Interviewer: The target is a YlbF family regulator from Clostridiales bacterium.

Target sequence: MEIMQAAEQLGRAIKESELYRRFESAKSAYENDQTLMGYLGEYQADKKTLERAGQMEEVDTHLVDTLNERIDELYKLVTENPVYIEYVGAQEAVNRLMEEVNIKITHTITGRMPCSHGCADCASCHHEHE

Starting minibinder: MEEEEEYSGFFGYFRAMRKIRKLAKEYKEALKSGRDSEEAKEIYEEIIEIAKRGGLSESELLALLPEV

Modelled complex:
Amino acid sequence: MEIMQAAEQLGRAIKESELYRRFESAKSAYENDQTLMGYLGEYQADKKTLERAGQMEEVDTHLVDTLNERIDELYKLVTENPVYIEYVGAQEAVNRLMEEVNIKITHTITGRMPCSHGCADCASCHHEHE
Amino acid sequence: MEEEEEYSGFFGYFRAMRKIRKLAKEYKEALKSGRDSEEAKEIYEEIIEIAKRGGLSESELLALLPEV
């Protein structure tokens, strides 16, 4: 099989996979959720304001307390949102797929597995050939 | 440059996300030692640069960082 033909087949397999379709659907839902996007914008804006407030020579403790309360509430609104949860989960799943593809290719070429940060058994990647 | 190729394209996009997720954990750990640590600031700046090079939208980046 020609190398470029194999690459095309791999691309089609990824594109048509349940994992990639889930990711595209979840990403679209996430990016089109205007309520969630609004919360994320407020969250980042409040964190920026809090950083600036903490750099003043005389810290306004009422402002800081108010910002911390709002940031905590916004964090909860975002991280408990089902659209956010599904997007993060789908993203993680595709990332695992892509790492597995890399491992498979490397193992096929070299007889070894690439060592990842999550691999506690990197020592299990022994030389199996001479 | 060589770094642009590392995070370019379809594989680069996912490689960028994976790197940012790892750096976000390190950033969170660095913040436990102090908000103003030079280490924390350097990690955050690296996250932003990688997001730019990987072509992540602002919304995609925010999904990786809310725990930070």
């Amino acid at each position: 099989m020609e190398i470029m033909q194999a690459a095309e087949q791999l691309g089609r397999a990824i594109k048509e996979s349940e994992l990639y379709r889930r990711f595209e659907s979840a990403k679209s839902a996430y990016e089109n959720d205007q309520t969630l996007m609004g919360y994320l914008g407020e969250y980042q804006a409040d964190k920026k304001t809090l950083e600036r407030a903490g750099q003043m020579e005389e810290v306004d403790t009422h402002l800081v307390d108010t910002l911390n309360e709002r940031i905590d509430e916004l964090y909860k609104l975002v991280t408990e949102n089902p659209v956010y949860i599904e997007y993060v989960g789908a993203q993680e799943a595709v990332n695992r797929l892509m790492e597995e593809v890399n491992i498979k290719i490397t193992h096929t070429i070299t007889g070894r597995m690439p060592c990842s940060h999550g691999c506690a058994d990197c020592a299990s990647c022994h030389h199996e050939h001479e | 440059m060589e770094e642009e190729e590392e995070y370019s394209g379809f594989f680069g996009y996912f490689r960028a996300m994976r790197k940012i997720r790892k750096l976000a954990k390190e950033y969170k750990e660095a913040l436990k030692s102090g908000r103003d640590s030079e280490e924390a600031k350097e990690i955050y700046e690296e996250i932003i640069e990688i997001a730019k090079r990987g072509g992540l939208s602002e919304s995609e980046l925010l999904a990786l960082l809310p725990e930070v």

Designer: All structures and binding outcomes here are computed, not measured.

Interviewer: What does M17E/E60V/L62Y do to the binder?

Designer: Predicted binding is far weaker. Originally, M17 rests against target Q91, E60 forms a salt bridge with target K27, and L62 lies against target L40 and Q44. The mutant has no reliable bound structure, so the loss can't be traced to one mutation.

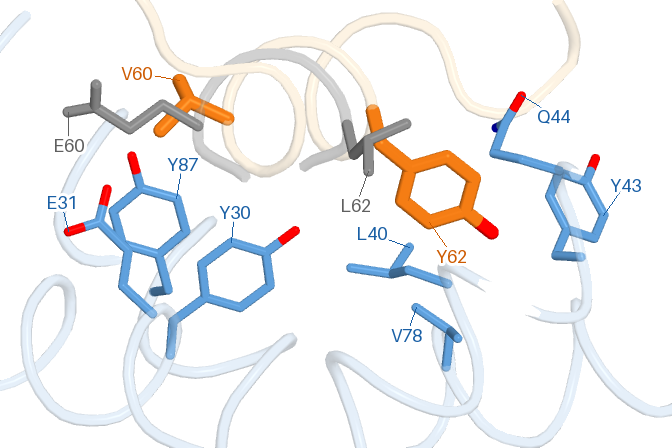
L62Y and E60V near target Y30, E31, L40 and Q44, with old side chains gray, new ones orange and target residues blue. These views use one predicted model apiece and draw its polar contacts as dashes; a bond that most other predictions lack is treated as absent in the text.

Interviewer: And F10K/E60Q/L64I?

Designer: It comes out far behind the starting design in the prediction, with no dependable placement. L64 only grazed target Q91, but F10 sat among target I14, Y20 and M98. A charged lysine probably suits that greasy patch poorly, though E60's salt bridge goes too.

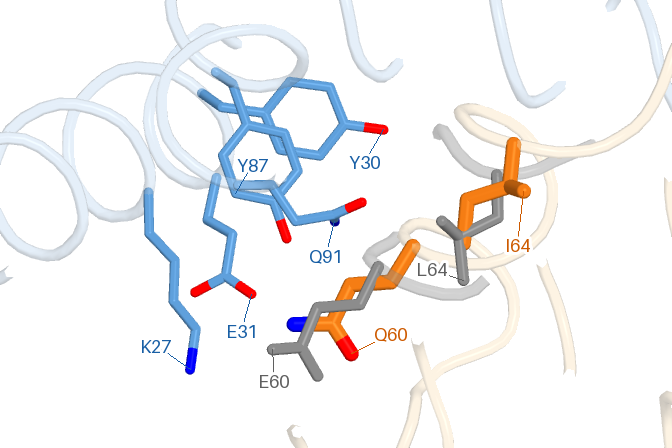
E60Q and L64I overlaid on the earlier pose, near target K27, E31 and Q91.

Interviewer: What about F10Y alone?

Designer: It is predicted to impair binding. Tyrosine keeps target M98 but loses I14 and Y20, and binder A63 and V68 lose backbone hydrogen bonds. The patch seems to accommodate even one added hydroxyl poorly.

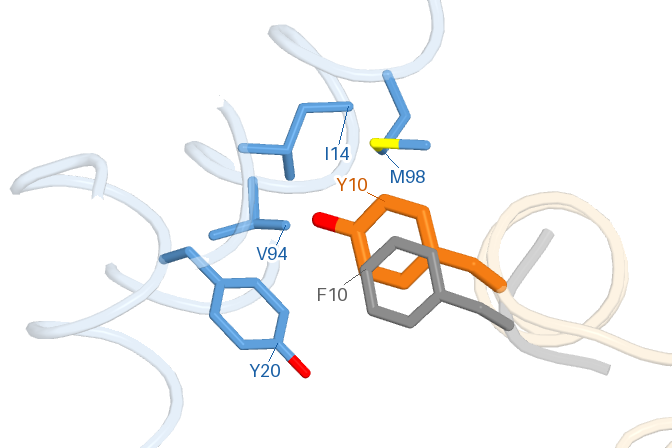
F10Y beside target I14, Y20, V94 and M98.

Interviewer: How does F10M/F11Q/E60K fare?

Designer: Predicted binding is much weaker, and the binder's position becomes uncertain. Both phenylalanine rings that covered target M98 are gone, and position 60, formerly paired with target K27, turns positive. Any of these could matter.

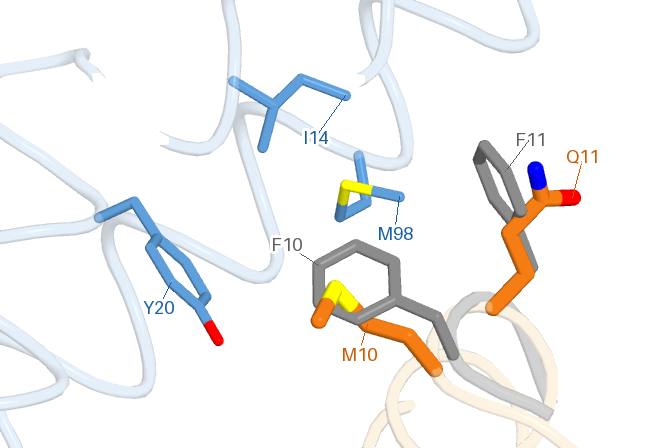
F10M and F11Q overlaid on the earlier pose, near target I14, Y20 and M98.

Interviewer: And Y13D/F14T/A63K?

Designer: This falls far behind in the prediction, without a credible complex. Y13 touched target F23, while F14 spanned target F23, V94, N95 and M98. Small polar residues would cover less of that surface, and lysine may be too long where A63 nestled against target Y30 and Y87.

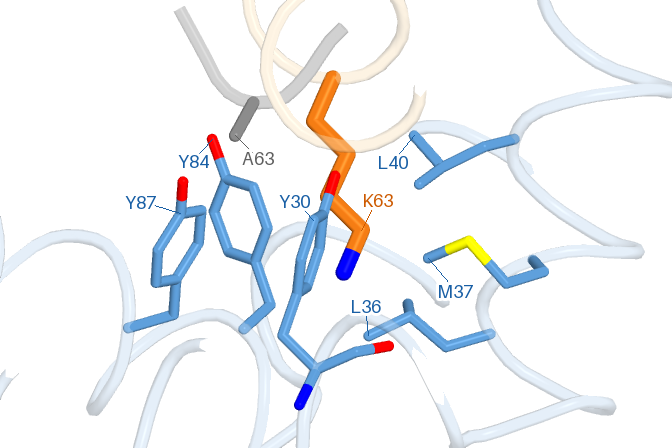
A63K overlaid on the earlier pose, near target Y30, Y84 and Y87.

Interviewer: What happens with K22L?

Designer: Predicted binding is about the same. Neither residue makes a lasting target contact. Binder A63 and P66 each lose a backbone hydrogen bond, with no evident cost.

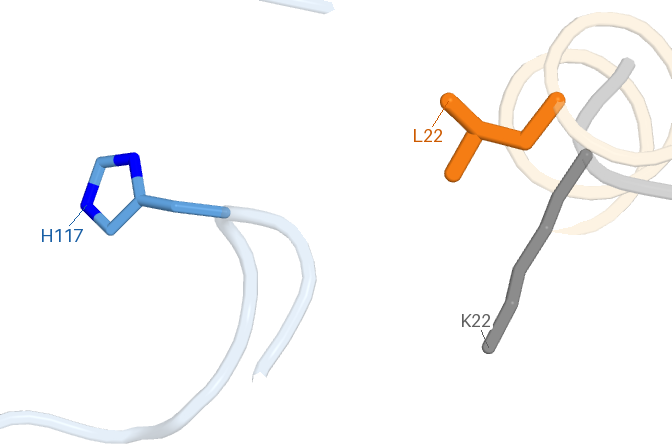
K22L with target H117.

Interviewer: What about R21Y?

Designer: It comes out level in the prediction. Arginine made a hydrogen bond to target Q91 and a salt bridge with target E92, whereas tyrosine just brushes E92. New packing by binder M17, R18 and L64 may compensate.

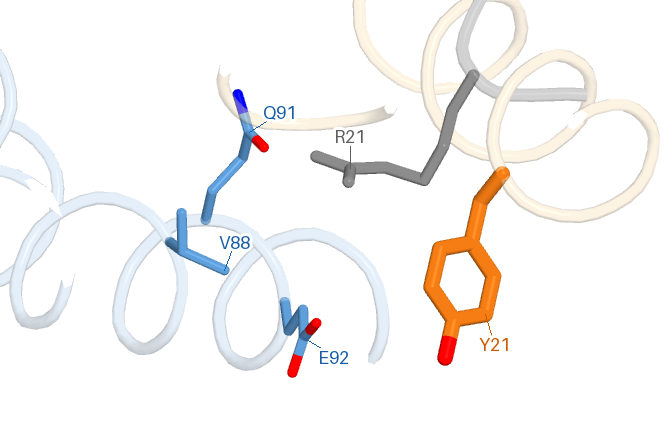
R21Y near target V88, Q91 and E92.

Interviewer: And R21H?

Designer: Predicted binding again hardly changes, although histidine has no persistent target contact. Arginine's polar links therefore look dispensable, perhaps because water solvates those groups nearly as well. The starting design remains the best design so far.

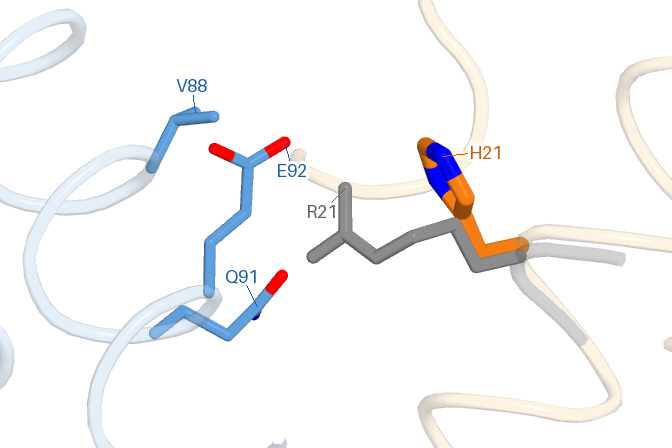
R21H near target V88, Q91 and E92.

Interviewer: What does M17I do?

Designer: It is predicted to improve binding, and becomes the best design so far. Both residues lie against target Q91, and binder E67 loses its contact with target Y75, so the contacts don't explain the gain. Isoleucine's less flexible side chain might help.

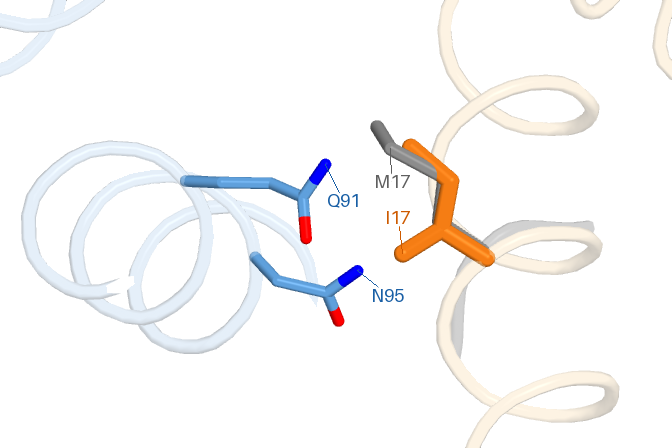
M17I beside target Q91 and N95.

Interviewer: On that background, what about M1S?

Designer: Predicted binding is essentially unchanged. Neither residue at this end of the binder engages the target consistently, and M1 stays.

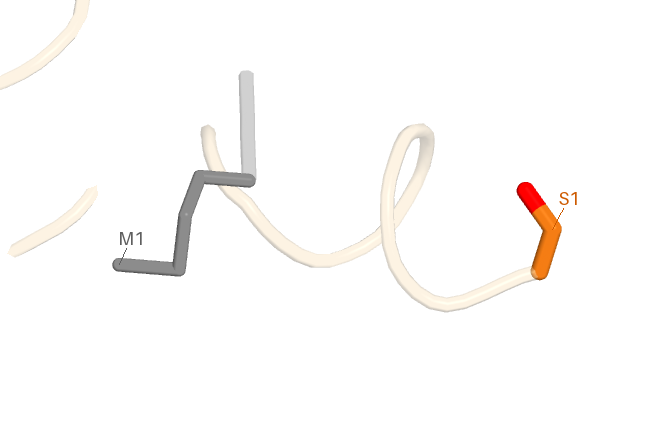
M1S with the old binder overlaid on the new pose and no target residue close enough to draw.

Interviewer: And Y13E/R21H/S59G?

Designer: It lands far behind in the prediction, with no trustworthy binding arrangement. R21H was neutral earlier, which casts suspicion on the other two. Y13 lightly touched target F23, K27 and Y87, and S59 hydrogen-bonded to target Y30 and E31. Glycine removes the serine hydroxyl and may loosen that helix.

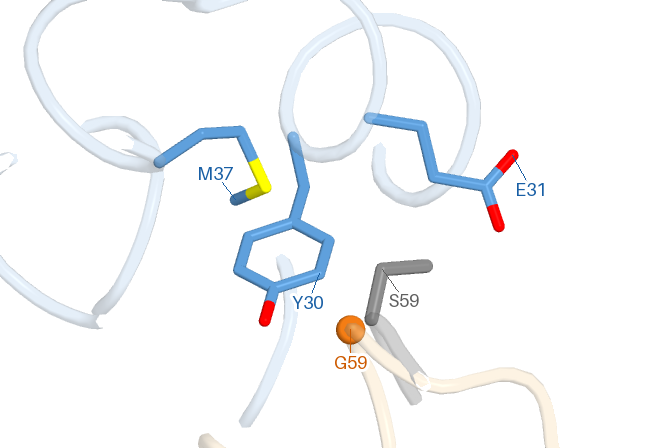
S59G overlaid on the earlier pose, near target Y30, E31 and M37.

Interviewer: How about L31V/K52E/P66I?

Designer: Predicted binding is stronger, so all three carry forward. Binder positions 31 and 52 have no regular target contact before or after. In the binder's tail, P66 touched target L40 and Y75, while isoleucine also reaches Y43, V78 and Y84. Fuller occupation of that hydrophobic pocket is the likeliest explanation, though P66I isn't tested alone.

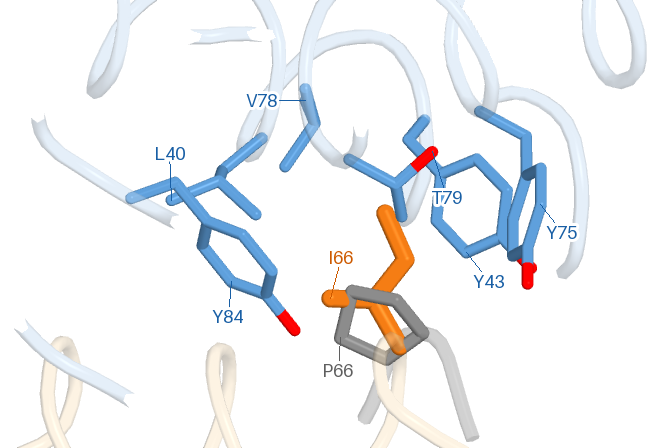
P66I among target L40, Y43, Y75, V78 and Y84.

Interviewer: What comes of E60K/L64H/L65T?

Designer: It is predicted to impair binding severely. Position 60 sits between opposite target charges, so lysine gains a salt bridge with E31 but now faces the like charge of K27. H64 settles against target Q91, while T65 loses leucine's light touch on target Q44. Binder F10, Y13 and F14 also lose contacts, suggesting a wider disturbance.

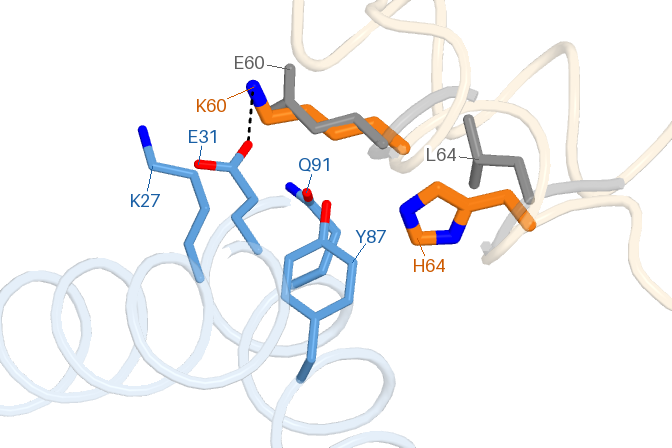
E60K and L64H near target K27, E31, Y87 and Q91.

Interviewer: And F14L/S59E/E60N?

Designer: Predicted binding is far weaker, and no convincing complex emerges. Leucine offers less surface than F14 did to target F23, V94 and M98. Glutamate replaces a serine that hydrogen-bonded to target E31, inviting repulsion, and asparagine can't form the salt bridge with target K27. Their effects can't be separated.

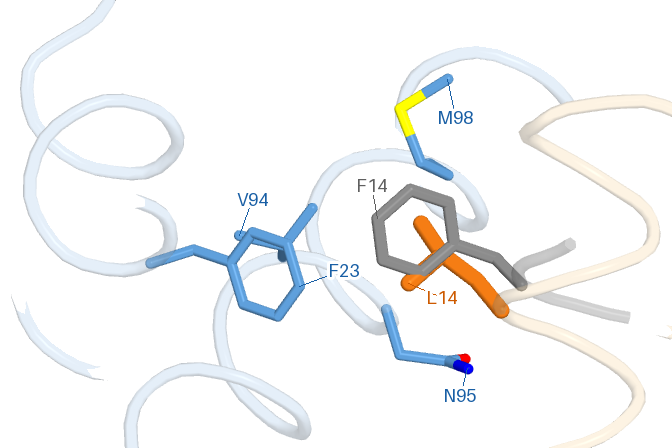
F14L beside target F23, V94, N95 and M98.

Interviewer: What about Y13W/I17K/E67R?

Designer: The prediction puts it far behind. W13 and K17 still touch target F23 and Q91, respectively, and R67 turns a like-charge encounter with target E92 into a salt bridge. However, binder F14 loses its contact with target F23 and its hydrogen bond to N95, and binder F11 loses target V101. The new charge pair apparently can't offset the other changes.

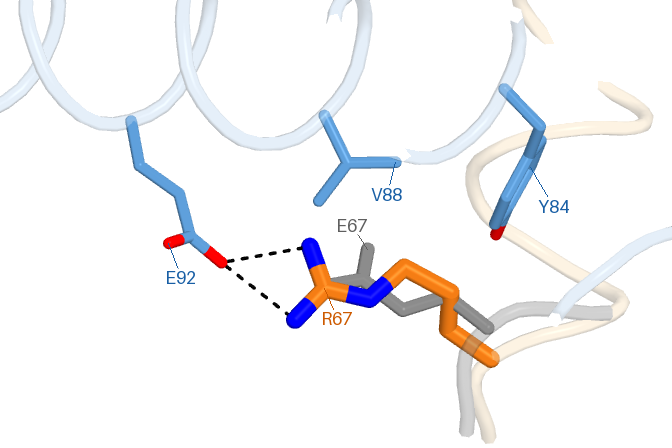
E67R near target Y84, V88 and E92.

Interviewer: How does K28H/K32R/E67P do?

Designer: It comes out ahead in the prediction and is now the best design so far. Neither lysine held a target contact, but H28 hydrogen-bonds to target K47, and R32 skims target L50 and N68. P67 removes the like charge near target E92, rests on target Y75 and hydrogen-bonds to it through the backbone. Binder Y27 and V31 also join in, around target K47, L50 and E51. The broader interface plausibly helps, but no single mutation can take the credit.

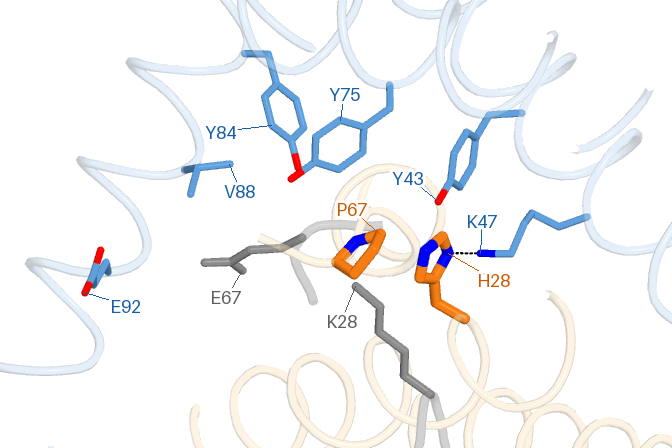
E67P and K28H near target K47, Y75, Y84 and E92.

Interviewer: And F14W/Y44F/P67L?

Designer: Predicted binding is weaker. Tryptophan keeps F14's packing partners and adds target Q91, but loses the backbone hydrogen bond to N95. Without its hydroxyl, binder position 44 loses its hydrogen bond to target Q44, along with its contact with K48. L67 shifts from target Y75 to Y84 and V88, and binder Y27 and H28 let go of target K47. Much of the added interface seems to come undone.

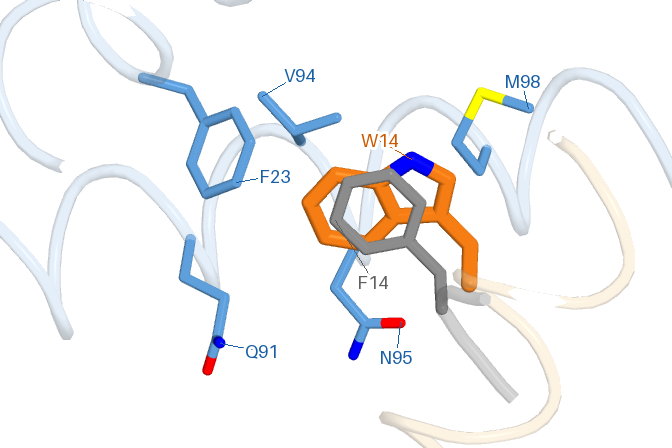
F14W beside target F23, Q91, V94, N95 and M98.

Interviewer: Which design is best overall?

Designer: The one carrying M17I/K28H/L31V/K32R/K52E/P66I/E67P. Its predicted binding is far stronger than the starting design's, with a confidently modelled interface.

Final sequence: MEEEEEYSGFFGYFRAIRKIRKLAKEYHEAVRSGRDSEEAKEIYEEIIEIAERGGLSESELLALLIPV

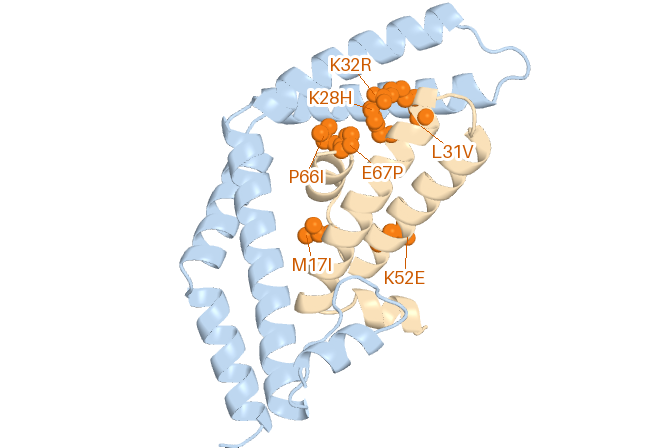
The final complex, with the target pale blue, the binder pale orange and side chains that differ from the start as orange spheres.

Interviewer: What does this target want from a binder?

Designer: The predictions favor hydrophobic contact in two regions. Binder F10, F11 and F14 cover the patch around target Y20, F23 and M98, while I66 fills the pocket around target L40, Y43 and Y84, with P67 against Y75. Isoleucine is preferred to methionine at binder position 17, against target Q91.

The best design also keeps a small A63 against target Y30 and Y87, S59 bonded to target E31, and E60 paired with target K27. Binder Y27, H28 and Y44 add hydrogen bonds to target E51, K47 and Q44. Support for these residues, and for F11, F14, I66 and P67, comes from combined mutations, so their individual worth is uncertain.

Binder positions 1, 21 and 22 tolerate the substitutions tried. The predictions argue against adding polarity at position 10 and, less directly, against shrinking F14 or replacing E60. They also suggest that a new salt bridge is a poor bargain when the aromatic packing slips.